An arginine projected from a helix in the middle of this site, with small alanines around it and a stretch of β-strand alongside. The target was a DUF982 domain-containing protein from Bradyrhizobium, and the binder a 125-residue nanobody. Every structure and binding outcome described here was computed, not measured.

Target sequence: MFVVRLKRPNEDFDFKTFDSAKAALARFRAAQKLLIDGGLEGCALFEARAGDAESAVAMVNQGTAVLIDSNLGSGAPPQTSARTA

Starting nanobody: DVQLVESGGGLVNPGGSLRLSCAASGRTISSDAMGWFRQAPGKEREFVVAISSGGTTKDAVSLEGRFTISRDNAKNTVYLQINSLRPEDTAVYYCASDDWLRGFLTPDADNYDYWGQGTLVTVSS

Predicted structure:
Amino acid sequence: MFVVRLKRPNEDFDFKTFDSAKAALARFRAAQKLLIDGGLEGCALFEARAGDAESAVAMVNQGTAVLIDSNLGSGAPPQTSARTA
Amino acid sequence: DVQLVESGGGLVNPGGSLRLSCAASGRTISSDAMGWFRQAPGKEREFVVAISSGGTTKDAVSLEGRFTISRDNAKNTVYLQINSLRPEDTAVYYCASDDWLRGFLTPDADNYDYWGQGTLVTVSS
Repeated sequence: MFVVRLKRPNEDFDFKTFDSAKAALARFRAAQKLLIDGGLEGCALFEARAGDAESAVAMVNQGTAVLIDSNLGSGAPPQTSARTA
Repeated sequence: DVQLVESGGGLVNPGGSLRLSCAASGRTISSDAMGWFRQAPGKEREFVVAISSGGTTKDAVSLEGRFTISRDNAKNTVYLQINSLRPEDTAVYYCASDDWLRGFLTPDADNYDYWGQGTLVTVSS
């Protein structure tokens, strides 16, 4: 599975999971554009070997998912990293 | 639980106009980005127009402004007004929504999670 993680101003991390790499990458590219426009403080794309969305998000939070790419906006807090791809 | 149902398709003459409706149930779409896509026989799905929760719109430049999206949040419905219909507008028209990127407008179908079943528009040649 794939996970896109967002950080919006004044909100906790928000997650969306995908079965398709194509769909995940499309969402991550859209998040990157929103980040550039100042709507996000950060975004990240992960691959997680999980059978369901809850397990995939847990892997991201535990640092056991594979980080594919990430971006930070100005002043954003550091993101929790998984392993490098 | 979320359903989008398109209606208003049919057979129309060239140069005519048509208004399609997309009624939503299972959630309130007032905070969603809403989009219209179309798929002609043997072609890939194509972006037509989208509207943000704030009312900002984006349309496909190739369609020359003939397609206008509007929303009626009281009816939980979006509309597509199609003017100056041409035979190449013959397609199944789909309504789509996205509640995650909150008003970001995108022509990429992969950025919409909820889809209707489509309504057929046929323009006589």

Numbering runs sequentially along each chain, without an antibody scheme. That arginine, the target's R27, formed salt bridges with the binder's D98 and D113. The binder's contacts came from CDR3, whose W100 lay against the target's V4, L6, D14, F15 and K16. Each design was made from the best one so far, the parent sequence.

## Design 1: F104W

The binder's F104, in CDR3, rested against the target's helix at A30 and K33. Once F104W was introduced, the nanobody became a weaker binder in the prediction, and the parent sequence stayed. No reliable pose emerged, so I can only suspect that the larger indole fitted poorly there.

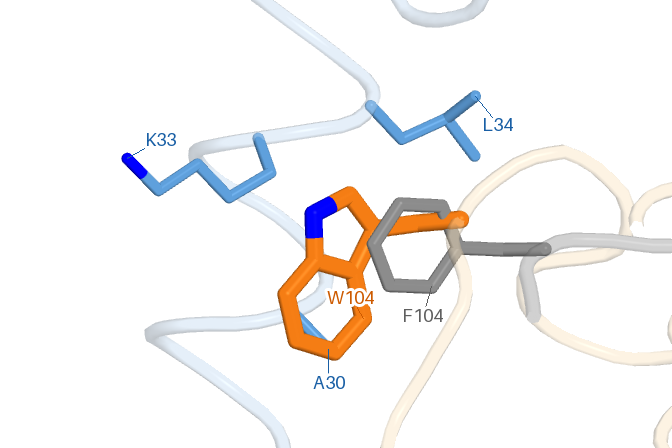
F104W beside the target's A30, K33 and L34, with the old side chain gray, the new one orange and target residues blue. Each close-up shows one of several predicted models, with close polar atoms joined by dashes; a bond that most other predictions lack is treated as absent in the text.

## Design 2: R102P and T106S

In CDR3, R102 sat near the target's R8, one positive charge beside another, while T106 had no steady contact. R102P with T106S left the predicted hold on the target far tighter, and this became the parent sequence.

Neither new residue made a lasting contact, but the binder's L101 and F104 now reached the target's L34, and its N111 gained a hydrogen bond to the backbone of A26. Relief of repulsion and a loop stiffened by proline are plausible reasons, although the two mutations were never separated.

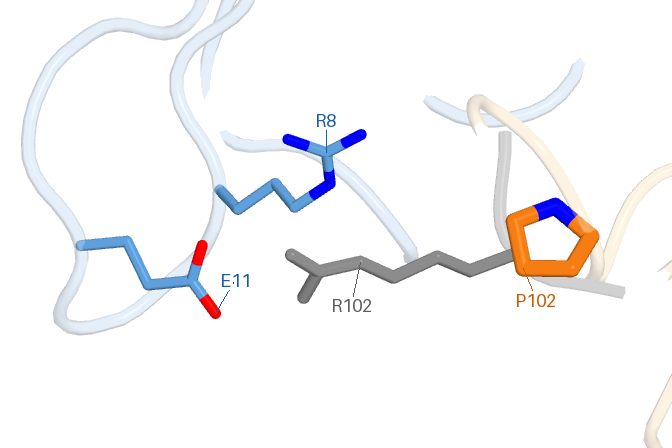
R102P with the target's R8 and E11.

## Design 3: D98Q and N111S

The binder's D98 paired with the target's R27, while N111 lay against that arginine and made backbone hydrogen bonds with it and A26. Carrying D98Q and N111S, the binder was greatly impaired in predicted binding, and both were dropped. The model could not place it with confidence. Glutamine lacks the charge and serine has less reach than asparagine, so either could have loosened the grip around R27.

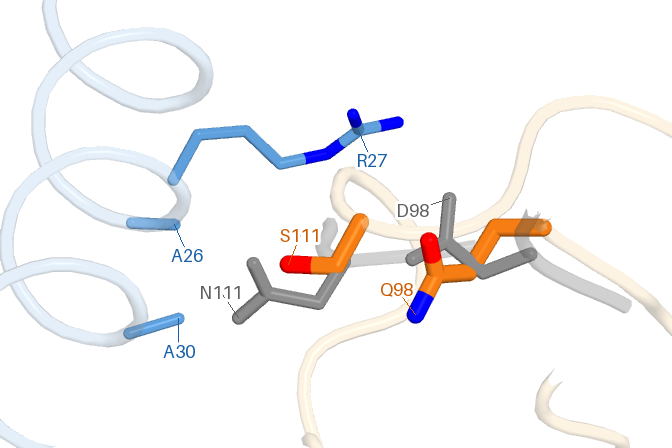
D98Q and N111S with the target's A26, R27 and A30.

## Design 4: D98N and D108S

Here D98, the salt-bridge partner of the target's R27, changed along with D108, a CDR3 residue that only grazed A26. Under D98N and D108S, the modelled interface became much weaker, and the parent sequence stood. The pose was again uncertain. Asparagine keeps nearly the shape of aspartate, which suggested that charge mattered, but two acids had gone at once.

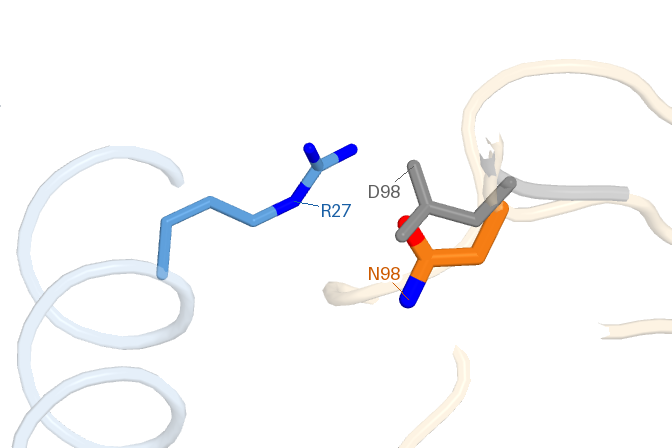
D98N with the target's R27.

## Design 5: F104D and D113A

The binder's F104 covered the target's A30, K33 and L34, and its D113 bridged K16 and R27. When the binder took on F104D and D113A, its predicted engagement was severely impaired, and neither was kept.

D104 found a salt bridge to R27 and still met A30, but A113 held nothing. The binder's D110 also lost K22 and A23, and N111 lost its bond to A26. Apparently a new acid near R27 could not compensate for the combined loss of the ring and the original bridges.

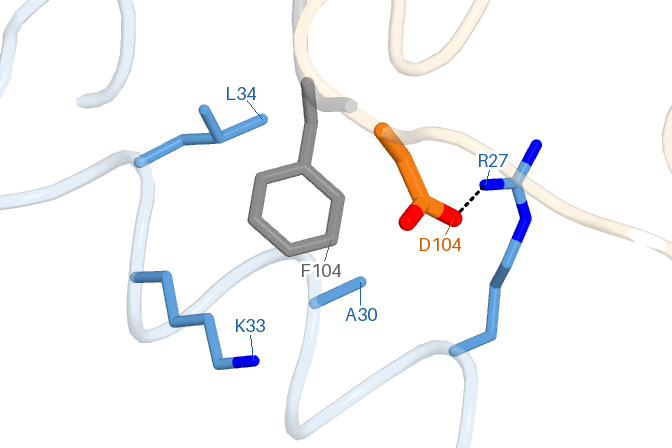
F104D with the target's R27, A30, K33 and L34.

## Design 6: G103P and D108N

Both CDR3 positions were peripheral, with G103 brushing the target's L34 and D108 brushing A26. Once G103P and D108N were introduced, the nanobody was predicted to be a far weaker binder, and the pair was discarded. No dependable pose was found, and such light contacts explain little. A second proline directly after P102 may have distorted the loop, or the lost charge may have mattered.

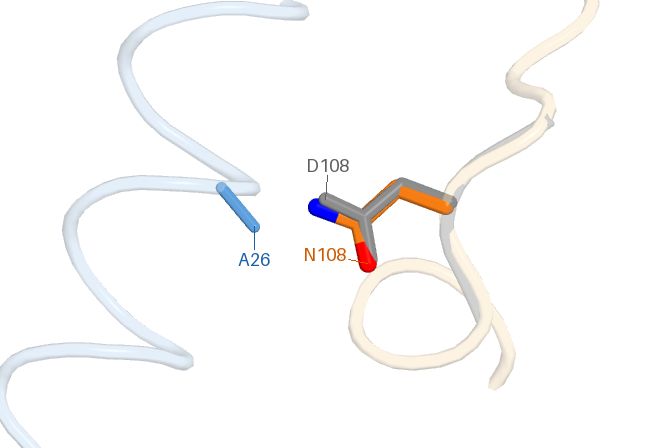
D108N near the target's A26, with the variant laid onto the earlier design's pose.

## Design 7: D108E and D110G

The binder's D108 lay at the edge of the target's A26, while D110 paired with K22 and rested on A23. D108E with D110G left the computed hold far looser, so the parent sequence remained.

The longer E108 took over the bridge to K22 and lay against A26, while G110 only skimmed F18 and A23. The binder's N111 moved its hydrogen bond from the backbone of A26 to that of A23, L101 lost L34, and D113 lost R27. I read this as a loop that kept a partner for K22 but slipped out of position.

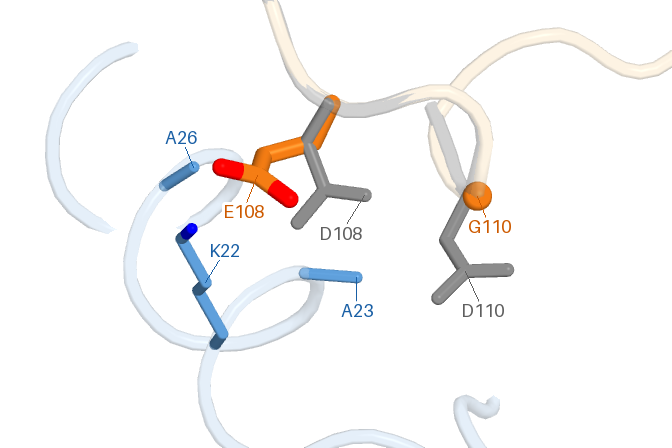
D108E and D110G with the target's K22, A23 and A26, the old binder laid onto the new pose.

## Design 8: D98Y

This time the binder's D98, paired with the target's R27, changed alone. Carrying D98Y, the binder was greatly impaired in modelled binding, and the mutation was rejected. It had no trustworthy pose. Tyrosine adds bulk as well as removing charge, but the lost salt bridge was the simplest explanation shared with the glutamine and asparagine designs.

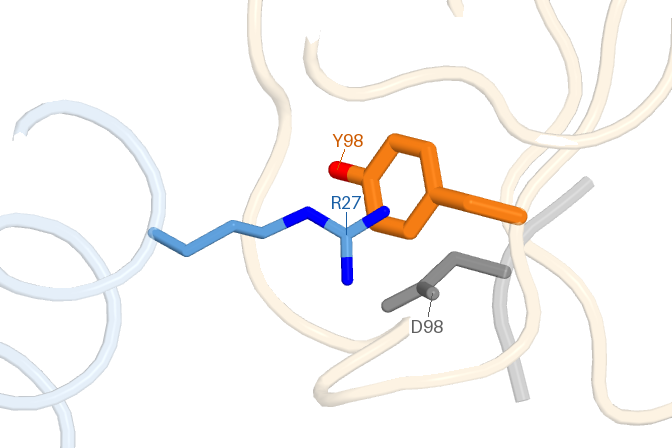
D98Y with the target's R27.

## Design 9: S52N and G103D

S52, in CDR2, had no steady contact, and G103, in CDR3, lightly touched the target's L34. Under S52N and G103D, the predicted interface became stronger, and both entered the parent sequence.

N52 still made no lasting contact and D103 only brushed L34, while the binder's N111 lost its bond to A26 and its packing against R27. These contacts do not explain the gain. Extra negative charge may have suited this basic site, but neither mutation was tried alone.

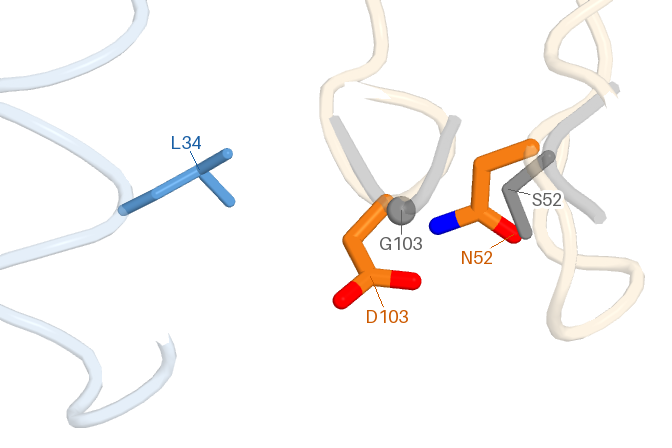
S52N and G103D, with the target's L34.

## Design 10: F104H

The binder's F104 still lay across the target's A30, K33 and L34. When the binder took on F104H, its predicted engagement was enhanced, and the mutation was carried forward.

Histidine made only glancing contact with R27, A30 and L34. However, the binder's L101 gained the target's A31, and N111 recovered both its bond to A26 and its packing against R27. The smaller ring probably let its neighbours settle against the helix, which would also fit the poorer result with tryptophan.

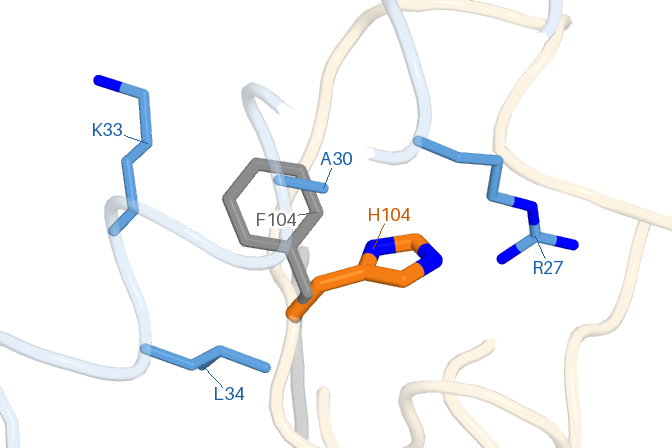
F104H with the target's R27, A30, K33 and L34.

## Design 11: L101S

The binder's L101 sat in a hydrophobic patch between strand and helix, formed by the target's L6, A30, A31 and L34. Once L101S was introduced, the nanobody became a far weaker binder in the model, and leucine was retained. The pose could not be settled. A small, polar serine would presumably leave that patch unfilled.

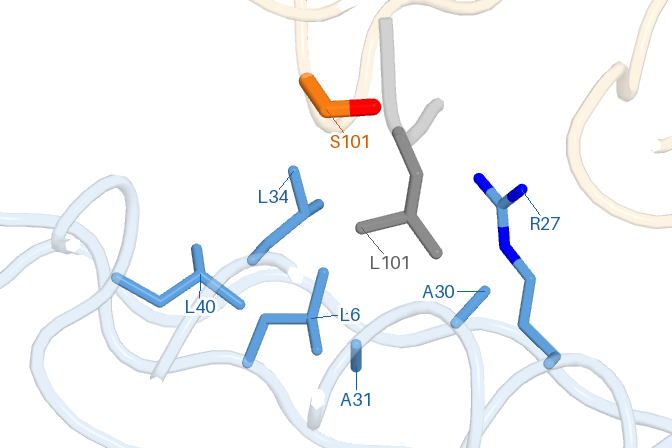
L101S with the target's L6, R27, A30, A31, L34 and L40.

## Design 12: H104F and D113N

The binder's H104 skimmed the target's R27, A30 and L34, and D113 bridged K16 and R27. H104F with D113N left the predicted hold much looser, and the parent sequence was unchanged.

Phenylalanine returned to A30, K33 and L34, while the binder's L101 lost A31 and N111 no longer lay against R27. N113 offered a hydrogen bond to R27 in place of the salt bridges. Both mutations probably contributed, since one reversed an earlier gain and the other removed a paired charge.

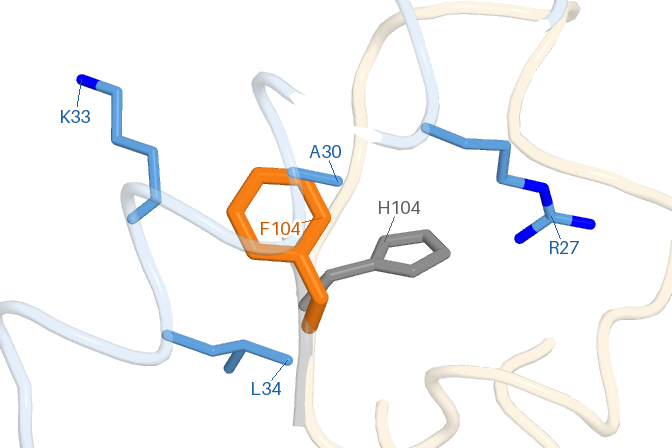
H104F with the target's R27, A30, K33 and L34.

## Design 13: D108M and D113E

The binder's D108 grazed the target's K22 and A26, and D113 paired with K16 and R27. Carrying D108M and D113E, the binder was impaired in predicted binding, and the pair was set aside.

E113 kept both salt bridges, M108 only brushed A26, and the binder's N111 gained contact with A26 and a hydrogen bond to the backbone of R27. Little was visibly lost, so the cost could have come from removing the charge near K22 or from lengthening the acid at 113.

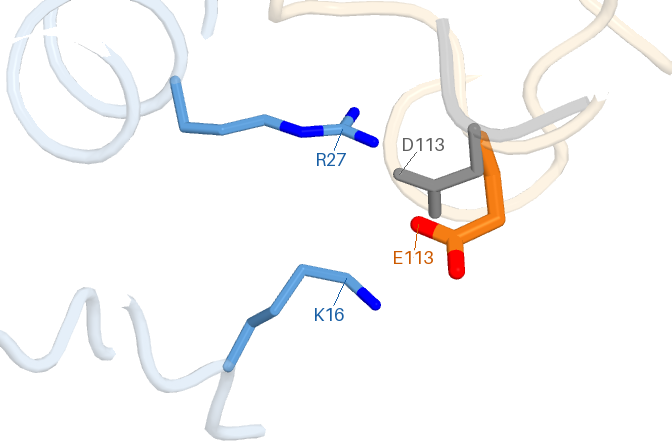
D113E with the target's K16 and R27.

## Design 14: D113E

The binder's D113, between the target's K16 and R27, now changed by itself. Under D113E, the computed interface became neither stronger nor weaker, and the parent sequence kept its aspartate. Glutamate preserved both bridges, suggesting that charge mattered more than length here. That also pointed to D108M as the likely liability in the previous design.

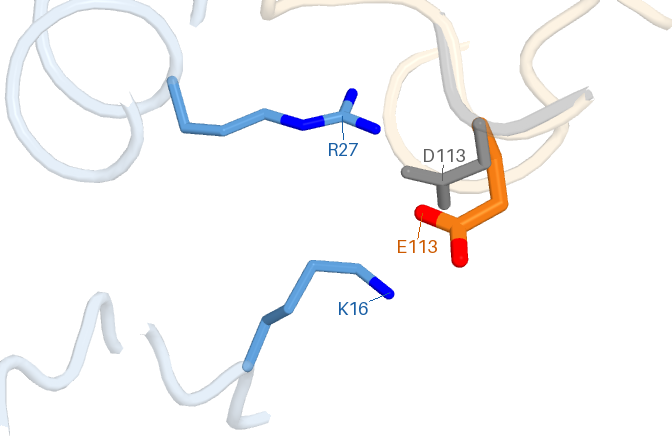
D113E alone, with the target's K16 and R27.

## Design 15: D108G and Y112H

In CDR3, D108 lay at the margin of the target's K22 and A26, and Y112 just reached R27. When the binder took on D108G and Y112H, its modelled engagement was severely impaired, and both were left behind.

G108 made no steady contact, and H112 still grazed R27. The binder's L101 lost A31, and N111 lost its bond to A26 and its packing against R27. One or both of the original residues may have supported the loop's shape.

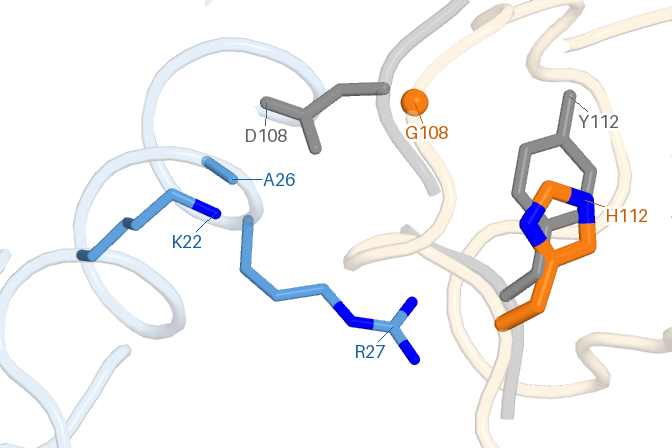
D108G and Y112H with the target's K22, A26 and R27.

## Design 16: D110G and D113T

The binder's D110 engaged the target's K22 and A23, and D113 engaged K16 and R27. Once D110G and D113T were introduced, the nanobody was expected to be a far weaker binder, and the parent sequence stood. No convincing pose remained, probably because neither replacement could pair with those basic residues.

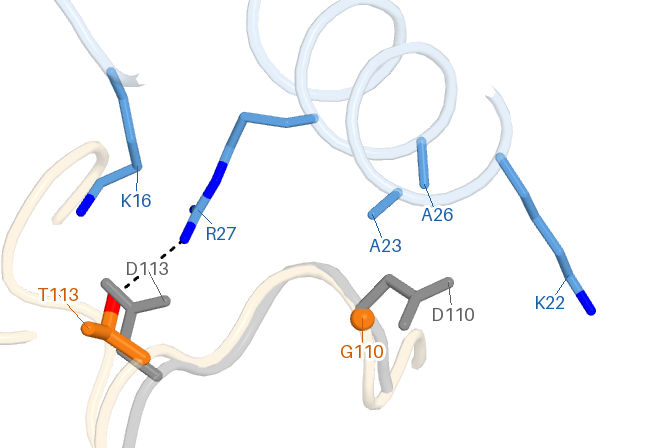
D110G and D113T with the target's K16, K22, A23, A26 and R27.

## What the target wanted

The best binder overall was design 10, carrying S52N, R102P, G103D, F104H and T106S. It was predicted to bind far better than the starting nanobody, with a confidently modelled interface.

Final sequence: DVQLVESGGGLVNPGGSLRLSCAASGRTISSDAMGWFRQAPGKEREFVVAINSGGTTKDAVSLEGRFTISRDNAKNTVYLQINSLRPEDTAVYYCASDDWLPDHLSPDADNYDYWGQGTLVTVSS

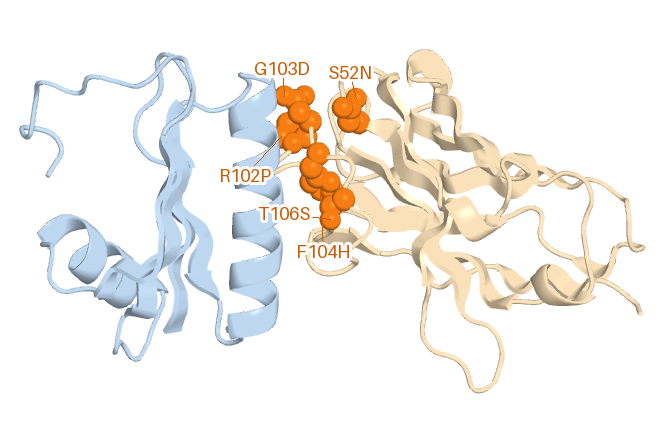
The final complex, with the target pale blue, the binder pale orange and the side chains that differ from the start as orange spheres.

The predictions favored a CDR3 that met the target's basic residues with acids: D98 for R27, D110 for K22, and aspartate or glutamate at 113 for K16 and R27. Beside these, the binder needed leucine at 101 for the patch of L6, A30, A31 and L34. Its W100, never mutated, covered the target's strands and hydrogen-bonded to R8 and D14, while N111 held the helix at A26 and R27.

At the binder's position 104, histidine was preferred to larger rings. Proline at 102 and aspartate at 103 both belonged to improved designs, though each arrived with a second mutation. The predictions argued against neutralizing the bridging acids, putting a small polar residue at 101 and, more tentatively, placing a positive charge near the target's R8. They also advised caution at D108, since every design that changed it fared worse, although it was never changed alone.